# Nanobody replacements at the surface of an ArnR1-like winged helix domain

## The starting interface

The starting design was a nanobody modelled against an ArnR1-like winged helix-turn-helix domain-containing protein from Pyrobaculum. Binding was never measured, and all structures and effects described here were computed.

Target sequence: MIDVKDLASRITVADVAVLAVLFAYGGELAEGDLLYHVSKLGYDAELRYLWELKLVEFDAGYWRLTRRGVELLEAVDDVMKLFDRAKIRERIKAKK

Starting nanobody: QVQLVESGGGSVQAGGSLRLSCVASGDTKFILIMGWFRQAPGKEREGVAALNPRNGNTYYADSVKGRFTVSLDNAKNTVYLQMNSLKPEDTALYYCAADKIALGGRIPASWMDYWGQGTQVTVSA

The two are predicted to dock like this:
Amino acid sequence: MIDVKDLASRITVADVAVLAVLFAYGGELAEGDLLYHVSKLGYDAELRYLWELKLVEFDAGYWRLTRRGVELLEAVDDVMKLFDRAKIRERIKAKK
Amino acid sequence: QVQLVESGGGSVQAGGSLRLSCVASGDTKFILIMGWFRQAPGKEREGVAALNPRNGNTYYADSVKGRFTVSLDNAKNTVYLQMNSLKPEDTALYYCAADKIALGGRIPASWMDYWGQGTQVTVSA
Repeated sequence: MIDVKDLASRITVADVAVLAVLFAYGGELAEGDLLYHVSKLGYDAELRYLWELKLVEFDAGYWRLTRRGVELLEAVDDVMKLFDRAKIRERIKAKK
Repeated sequence: QVQLVESGGGSVQAGGSLRLSCVASGDTKFILIMGWFRQAPGKEREGVAALNPRNGNTYYADSVKGRFTVSLDNAKNTVYLQMNSLKPEDTALYYCAADKIALGGRIPASWMDYWGQGTQVTVSA
């Protein structure tokens, strides 16, 4: 299980974007393709740092999500699900 | 939590065909591999065929290449194993399995997070 408090102090939105791009393309991409897609989102990737944190691995020219990397994306997804615009609108109406 | 339910096992004579199905339900969003393993009596469980639902890549054990085909129906979260030209040595308990880790071009021997209950395939000489 990923410790979210520890990760919140150590990673950026750009780091999450790298992991999300990898996931979108099946969990692995050649380095050039990964960097290309991340740059299209407007981020400059720091792949060595993500490798040091064991969120990705590198083999034979490909970057690949690890289990830790997927668990981080799951945690981010869980947090984003709490942002339910319909529930927020309902609570605002109720306060009027 | 992911649940996997297999069906389609049975008995056939050598040279026959069977199609196995595996329906996935639950939290399937982060699944990066779905596939089939088998275990014959007295043998270790071995990988048979797998695919990555995000990029469509497929993987096959050498012993089944050209005879078995793995496929996916994304709308139904169902993976299939079409088994043709069956041999007595294909007799085994077949398991559906899934994991959140991509397989860098290999079928793992046994390290999947999610497993079905298994369905028996028996091939008579």

Residues are numbered sequentially along each chain, without an antibody numbering scheme. In CDR1, Phe30 lay against target Phe23, Val70, Leu73, Glu74 and Asp77, while Lys29 formed a salt bridge with target Asp77. Binder Leu32 and the CDR2 residues Asn52, Arg54 and Asn55 gathered around target Phe23 and loop residue Gly26. In CDR3, Asp99 and Asp113 paired with target Arg67, and Lys100 with target Glu74.

Each round made replacements in the nanobody and was compared with the parent sequence, the best design up to that point.

## The helical face and adjoining loop

Round 1 combined Lys29Arg, Asp99Ser and Trp111Asp and was predicted to improve binding. Arg29 bridged target Asp78 as well as Asp77, plausibly because its broad guanidinium group can span neighboring carboxylates. Ser99 gave up the salt bridge to target Arg67, while Asp111 gained a backbone hydrogen bond with that residue. Binder Asp27 also came near the like-charged target Glu74. The contributions could not be separated, and all three replacements entered the parent sequence.

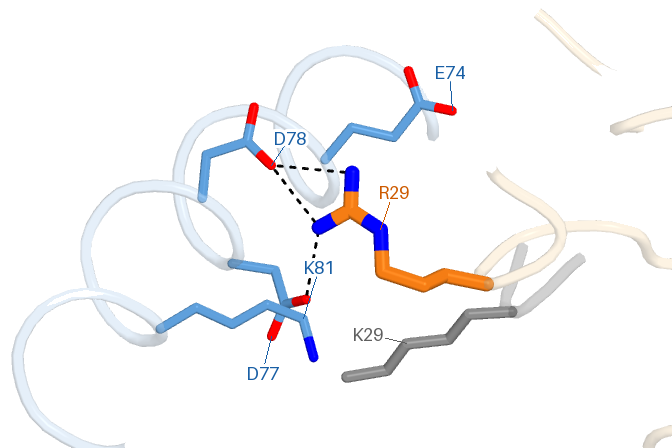
Lys29Arg beside target Glu74, Asp77, Asp78 and Lys81, with the old side chain gray, the new one orange and target residues blue. Here and below, any dashes link polar atoms that lie close in one sampled model; the text follows the consensus of the predictions, so the two can differ.

In round 2, Asn52Tyr with Lys100Tyr was predicted to impair binding severely, and neither was kept. The variant could not be placed reliably on the target. Asn52 had hydrogen-bonded to the backbone of target Gly26, and Lys100 had touched Val70 and paired with Glu74. Bulky, neutral tyrosines may have suited neither role.

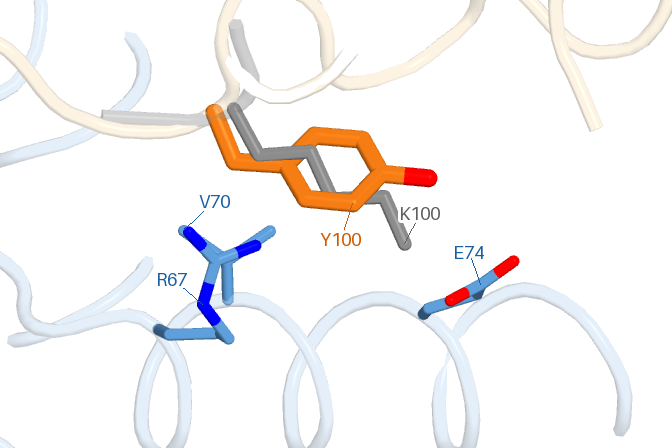
Lys100Tyr with target Arg67, Val70 and Glu74.

Leu32Phe, Asn55Asp and Ile101Arg, in round 3, were also predicted to impair binding greatly and were discarded. No dependable arrangement emerged. Leu32 and Asn55 had rested against target Gly26, and Ile101 against target Arg67. Crowding at the loop or repulsion between arginines could have contributed.

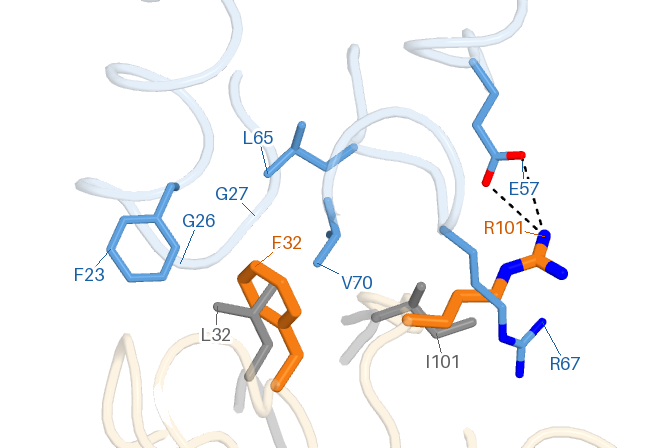
Leu32Phe and Ile101Arg among target Phe23, Gly26, Gly27, Leu65, Arg67 and Val70.

## Around target Phe23, Gly26 and Glu28

Round 4 introduced Gly104Arg, which left predicted binding about the same and was not adopted. Glycine had only grazed target Glu28, whereas arginine formed a salt bridge with it and lay against Tyr62. Exposed ion pairs compete with water, which may explain the lack of benefit.

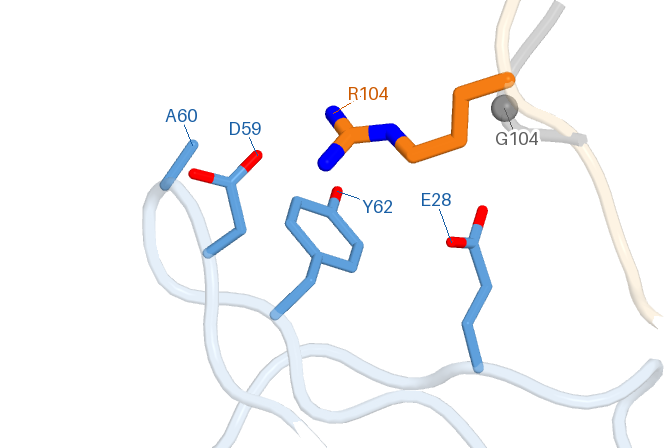
Gly104Arg near target Glu28 and Tyr62.

Arg54His made little difference to predicted binding in round 5, so the parent sequence stood. Histidine preserved the packing on target Phe23 and Gly26, suggesting that this site needed side-chain surface more than a full positive charge.

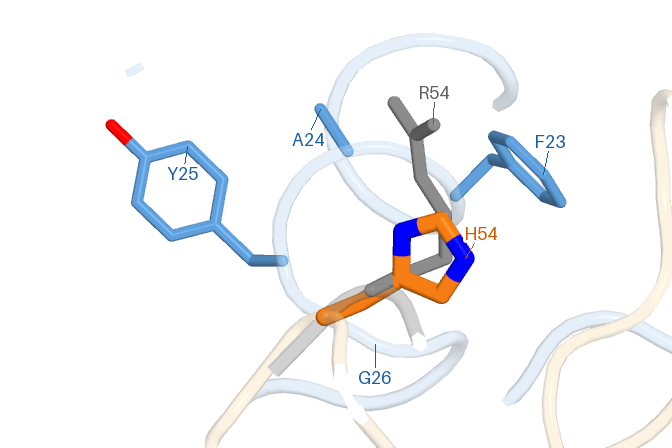
Arg54His beside target Phe23, Ala24, Tyr25 and Gly26.

The round 6 pair, Phe30Val and Asn52Arg, was predicted to impair binding sharply and was dropped. The position of the nanobody became uncertain. Valine offers much less surface than the ring that had covered the patch around target Val70 and Leu73, and arginine may have been too long for the hydrogen bond to Gly26. Either could have been responsible.

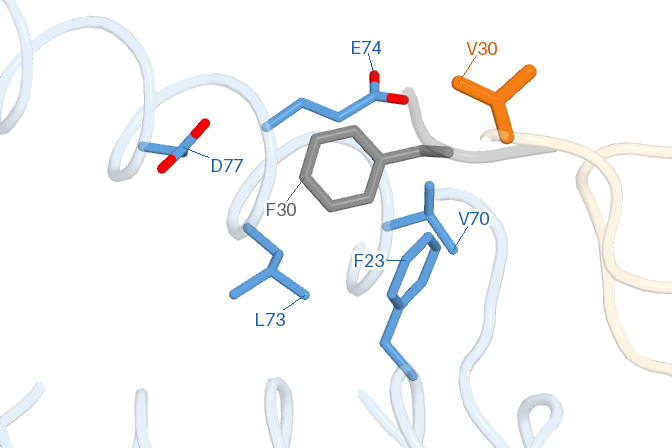
Phe30Val facing target Phe23, Val70, Leu73, Glu74 and Asp77.

Round 7 brought Arg54Ser and Gly104Ser, which were predicted to impair binding and were not retained. Ser54 only brushed target residues 23 to 26, and binder Asn55 lost its packing on Gly26. Ser104 made marginal contact with target Arg64. The thinner interface was consistent with a need for bulk at position 54, although that replacement was not tested alone.

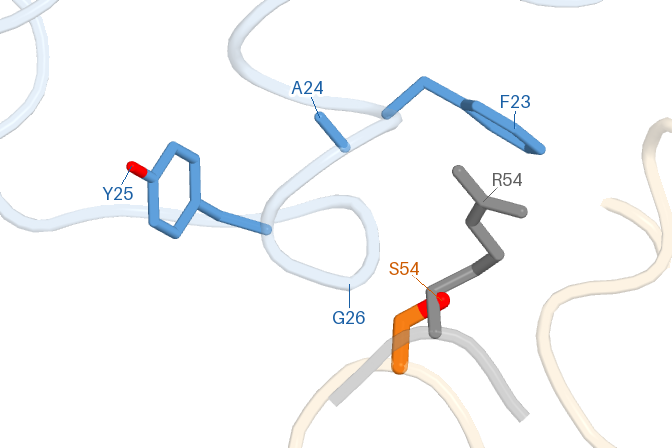
Arg54Ser with target Phe23, Ala24, Tyr25 and Gly26.

## CDR3 and CDR1 along the helices and strands

With Ser99Arg in round 8, predicted binding was essentially unchanged, and serine stayed. Serine had scarcely reached target Arg67, and arginine made no lasting target contact. Binder Ala102 settled against target Gly27 and Arg64 without evident benefit.

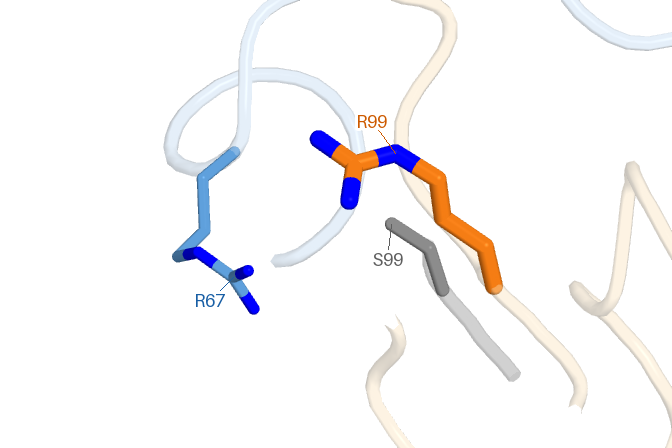
Ser99Arg and target Arg67.

Ala102Lys, in round 9, was predicted to impair binding and was rejected. Alanine had lightly touched target Gly26, Glu28 and Arg64, while lysine packed against Glu28 and formed a salt bridge with it. These contacts did not explain the loss, though a long, charged side chain may have been costly to accommodate here.

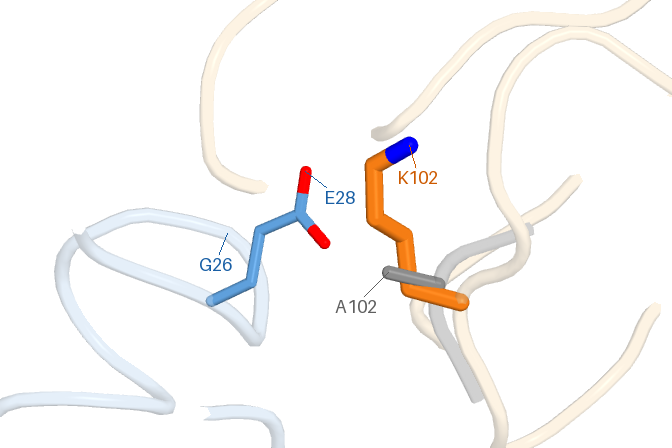
Ala102Lys near target Gly26 and Glu28.

Round 10 tested Phe30Tyr, with no appreciable effect on predicted binding, and phenylalanine remained. Tyrosine kept the same packing partners and added a hydrogen bond to target Asp77. The shared aromatic ring therefore appeared to matter more than the hydroxyl.

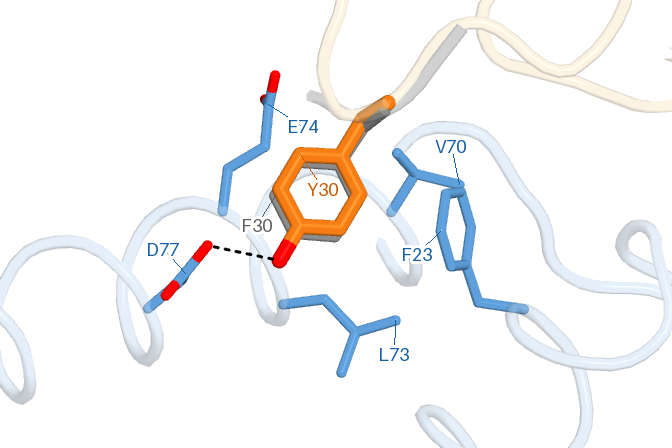
Phe30Tyr against target Phe23, Val70, Leu73, Glu74 and Asp77.

For Arg29Gln with Ser99Arg, in round 11, the prediction was for greatly impaired binding, and the pair was set aside. No trustworthy complex was obtained. Neutral glutamine could not reproduce the salt bridges to target Asp77 and Asp78. Because Ser99Arg alone had been tolerated, the lost charge at position 29 was the likelier cause.

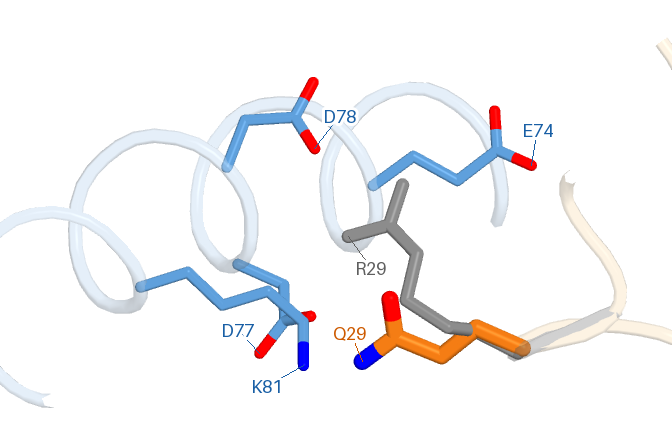
Arg29Gln, laid onto the earlier design's pose, with target Glu74, Asp77, Asp78 and Lys81.

## The binder loops facing target Gly26 and Arg64

Round 12 made the single replacement Pro53Thr, which was predicted to improve binding and joined the parent sequence. Neither residue touched the target consistently. However, binder Asn52 now packed on target Gly26 and Ala102 on Gly27, and binder Asp27 no longer sat close to target Glu74. Removing the rigid proline may have let CDR2 seat more closely.

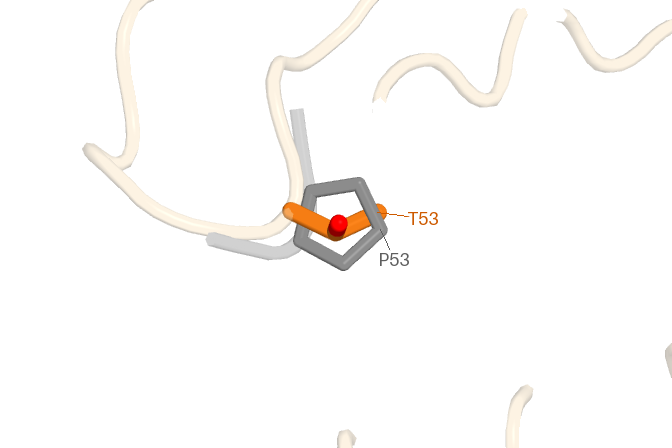
Pro53Thr, with no target residue close enough to be drawn.

Predicted binding held steady with Ala102Pro in round 13, and alanine was retained. Both residues lay against target Gly27, Glu28 and Arg64. Set beside the lysine result, this suggested a preference for a compact, uncharged side chain.

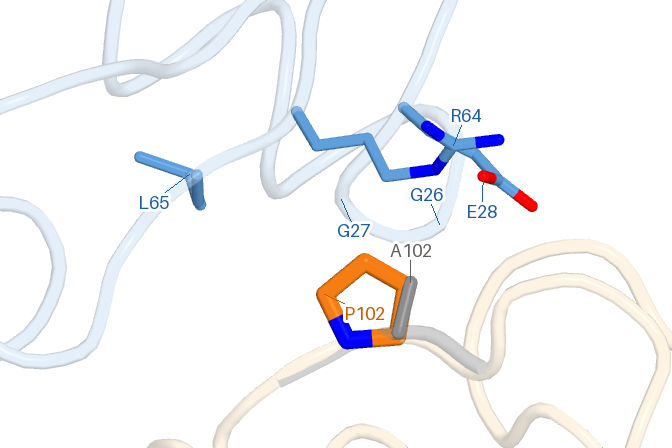
Ala102Pro among target Gly26, Gly27, Glu28, Arg64 and Leu65.

In round 14, Gly104Arg with Pro108Leu was predicted to improve binding, and both were carried forward. Glycine had made only slight contact with target Arg64. Arginine packed against it despite their like charges and formed a salt bridge with target Glu57, rather than Glu28 as in round 4. Position 108 stayed off the target, but losing proline may have reshaped CDR3. Since Gly104Arg alone had been neutral in an earlier parent sequence, it could not take sole credit.

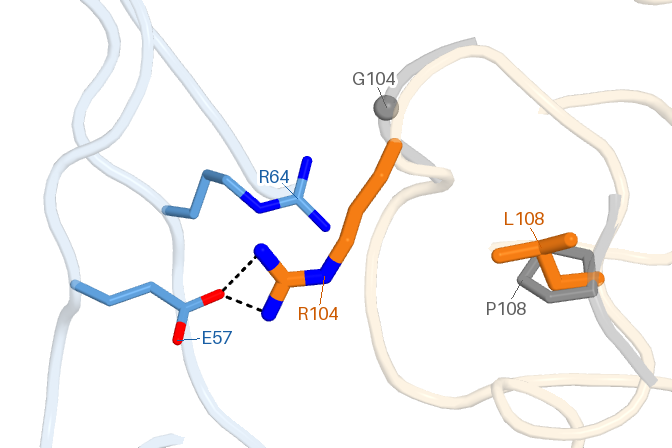
Gly104Arg and Pro108Leu, with target Glu57 and Arg64.

## The nonpolar patch and its rim

Leu32Ser was predicted to impair binding in round 15 and was not kept. Leucine had covered target Phe23 and Gly26, whereas serine hardly reached Phe23. The small, polar side chain probably left this surface poorly buried.

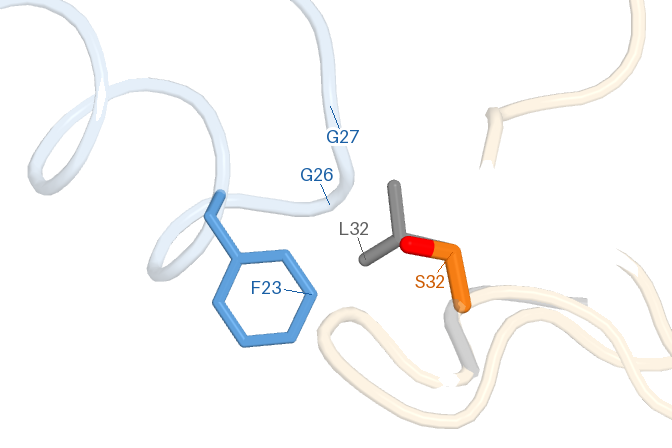
Leu32Ser near target Phe23, Gly26 and Gly27.

Round 16 combined Phe30Leu, Arg54Phe and Leu103Val, which were predicted to impair binding heavily and were abandoned. The placement of the nanobody was unreliable. The replacements removed the ring on the helical patch, altered a side chain packed on target Phe23, and introduced β-branching where Leu103 had made a backbone hydrogen bond with target Arg64. Their separate effects were unresolved.

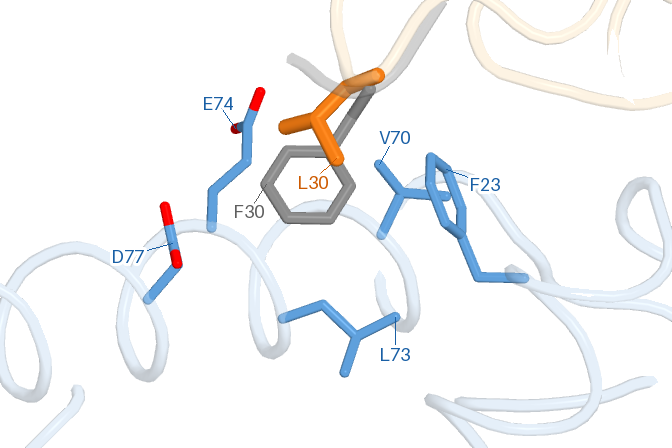
Phe30Leu facing target Phe23, Val70, Leu73, Glu74 and Asp77.

Asn55Leu with Ser99Glu, in round 17, was predicted to impair binding, leaving the parent sequence in place. Leu55 extended its packing from target Gly26 to Tyr25, and Glu99 formed a salt bridge with target Arg67. However, binder Asn52 lost its packing on Gly26 and Leu103 its hydrogen bond with Arg64, so the new contacts may have come at the expense of loop fit.

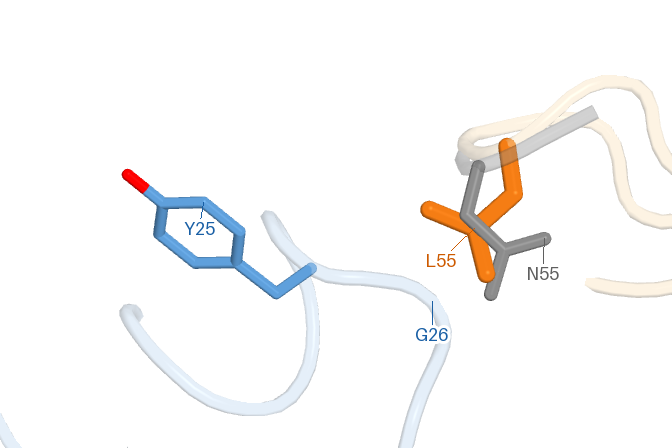
Asn55Leu beside target Tyr25 and Gly26.

## What the predictions favored at this target

The best design came from round 14 and carried Lys29Arg, Pro53Thr, Asp99Ser, Gly104Arg, Pro108Leu and Trp111Asp. Its predicted binding was much improved over the start, with moderate confidence in the modelled interface.

Final nanobody: QVQLVESGGGSVQAGGSLRLSCVASGDTRFILIMGWFRQAPGKEREGVAALNTRNGNTYYADSVKGRFTVSLDNAKNTVYLQMNSLKPEDTALYYCAASKIALRGRILASDMDYWGQGTQVTVSA

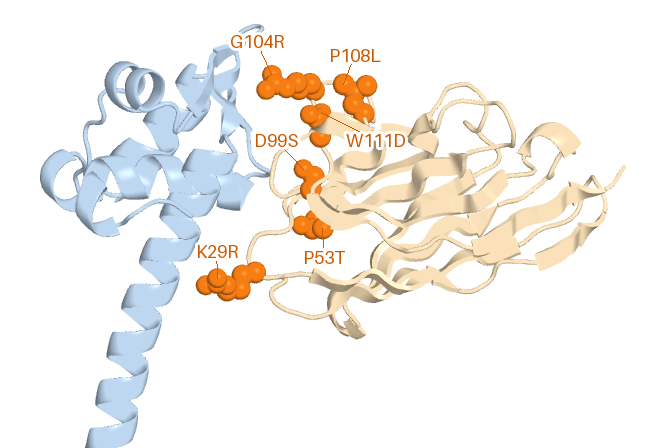
The whole final complex, with the target pale blue, the binder pale orange and side chains that differ from the start as orange spheres.

The predictions favored an aromatic ring at binder position 30 over target Phe23, Val70 and Leu73, with a positive charge at 29 facing Asp77 and Asp78. Around target Gly26, they favored leucine at 32, a sizeable arginine or histidine at 54, and threonine over proline at 53. Asn52 was altered only in combinations, which fared poorly.

In CDR3, the favored design paired Lys100 with target Glu74, Asp113 with Arg67, and Arg104, accompanied by Leu108, with Glu57. A compact residue at 102 suited target Gly27 and Glu28, and backbone hydrogen bonds linked positions 102 and 103 to Arg64 and position 111 to Arg67.

The predictions argued against shrinking the side chains that covered target Phe23, neutralizing position 29, or placing lysine at 102. An added salt bridge was not enough by itself, and close loop fit appeared to matter at least as much.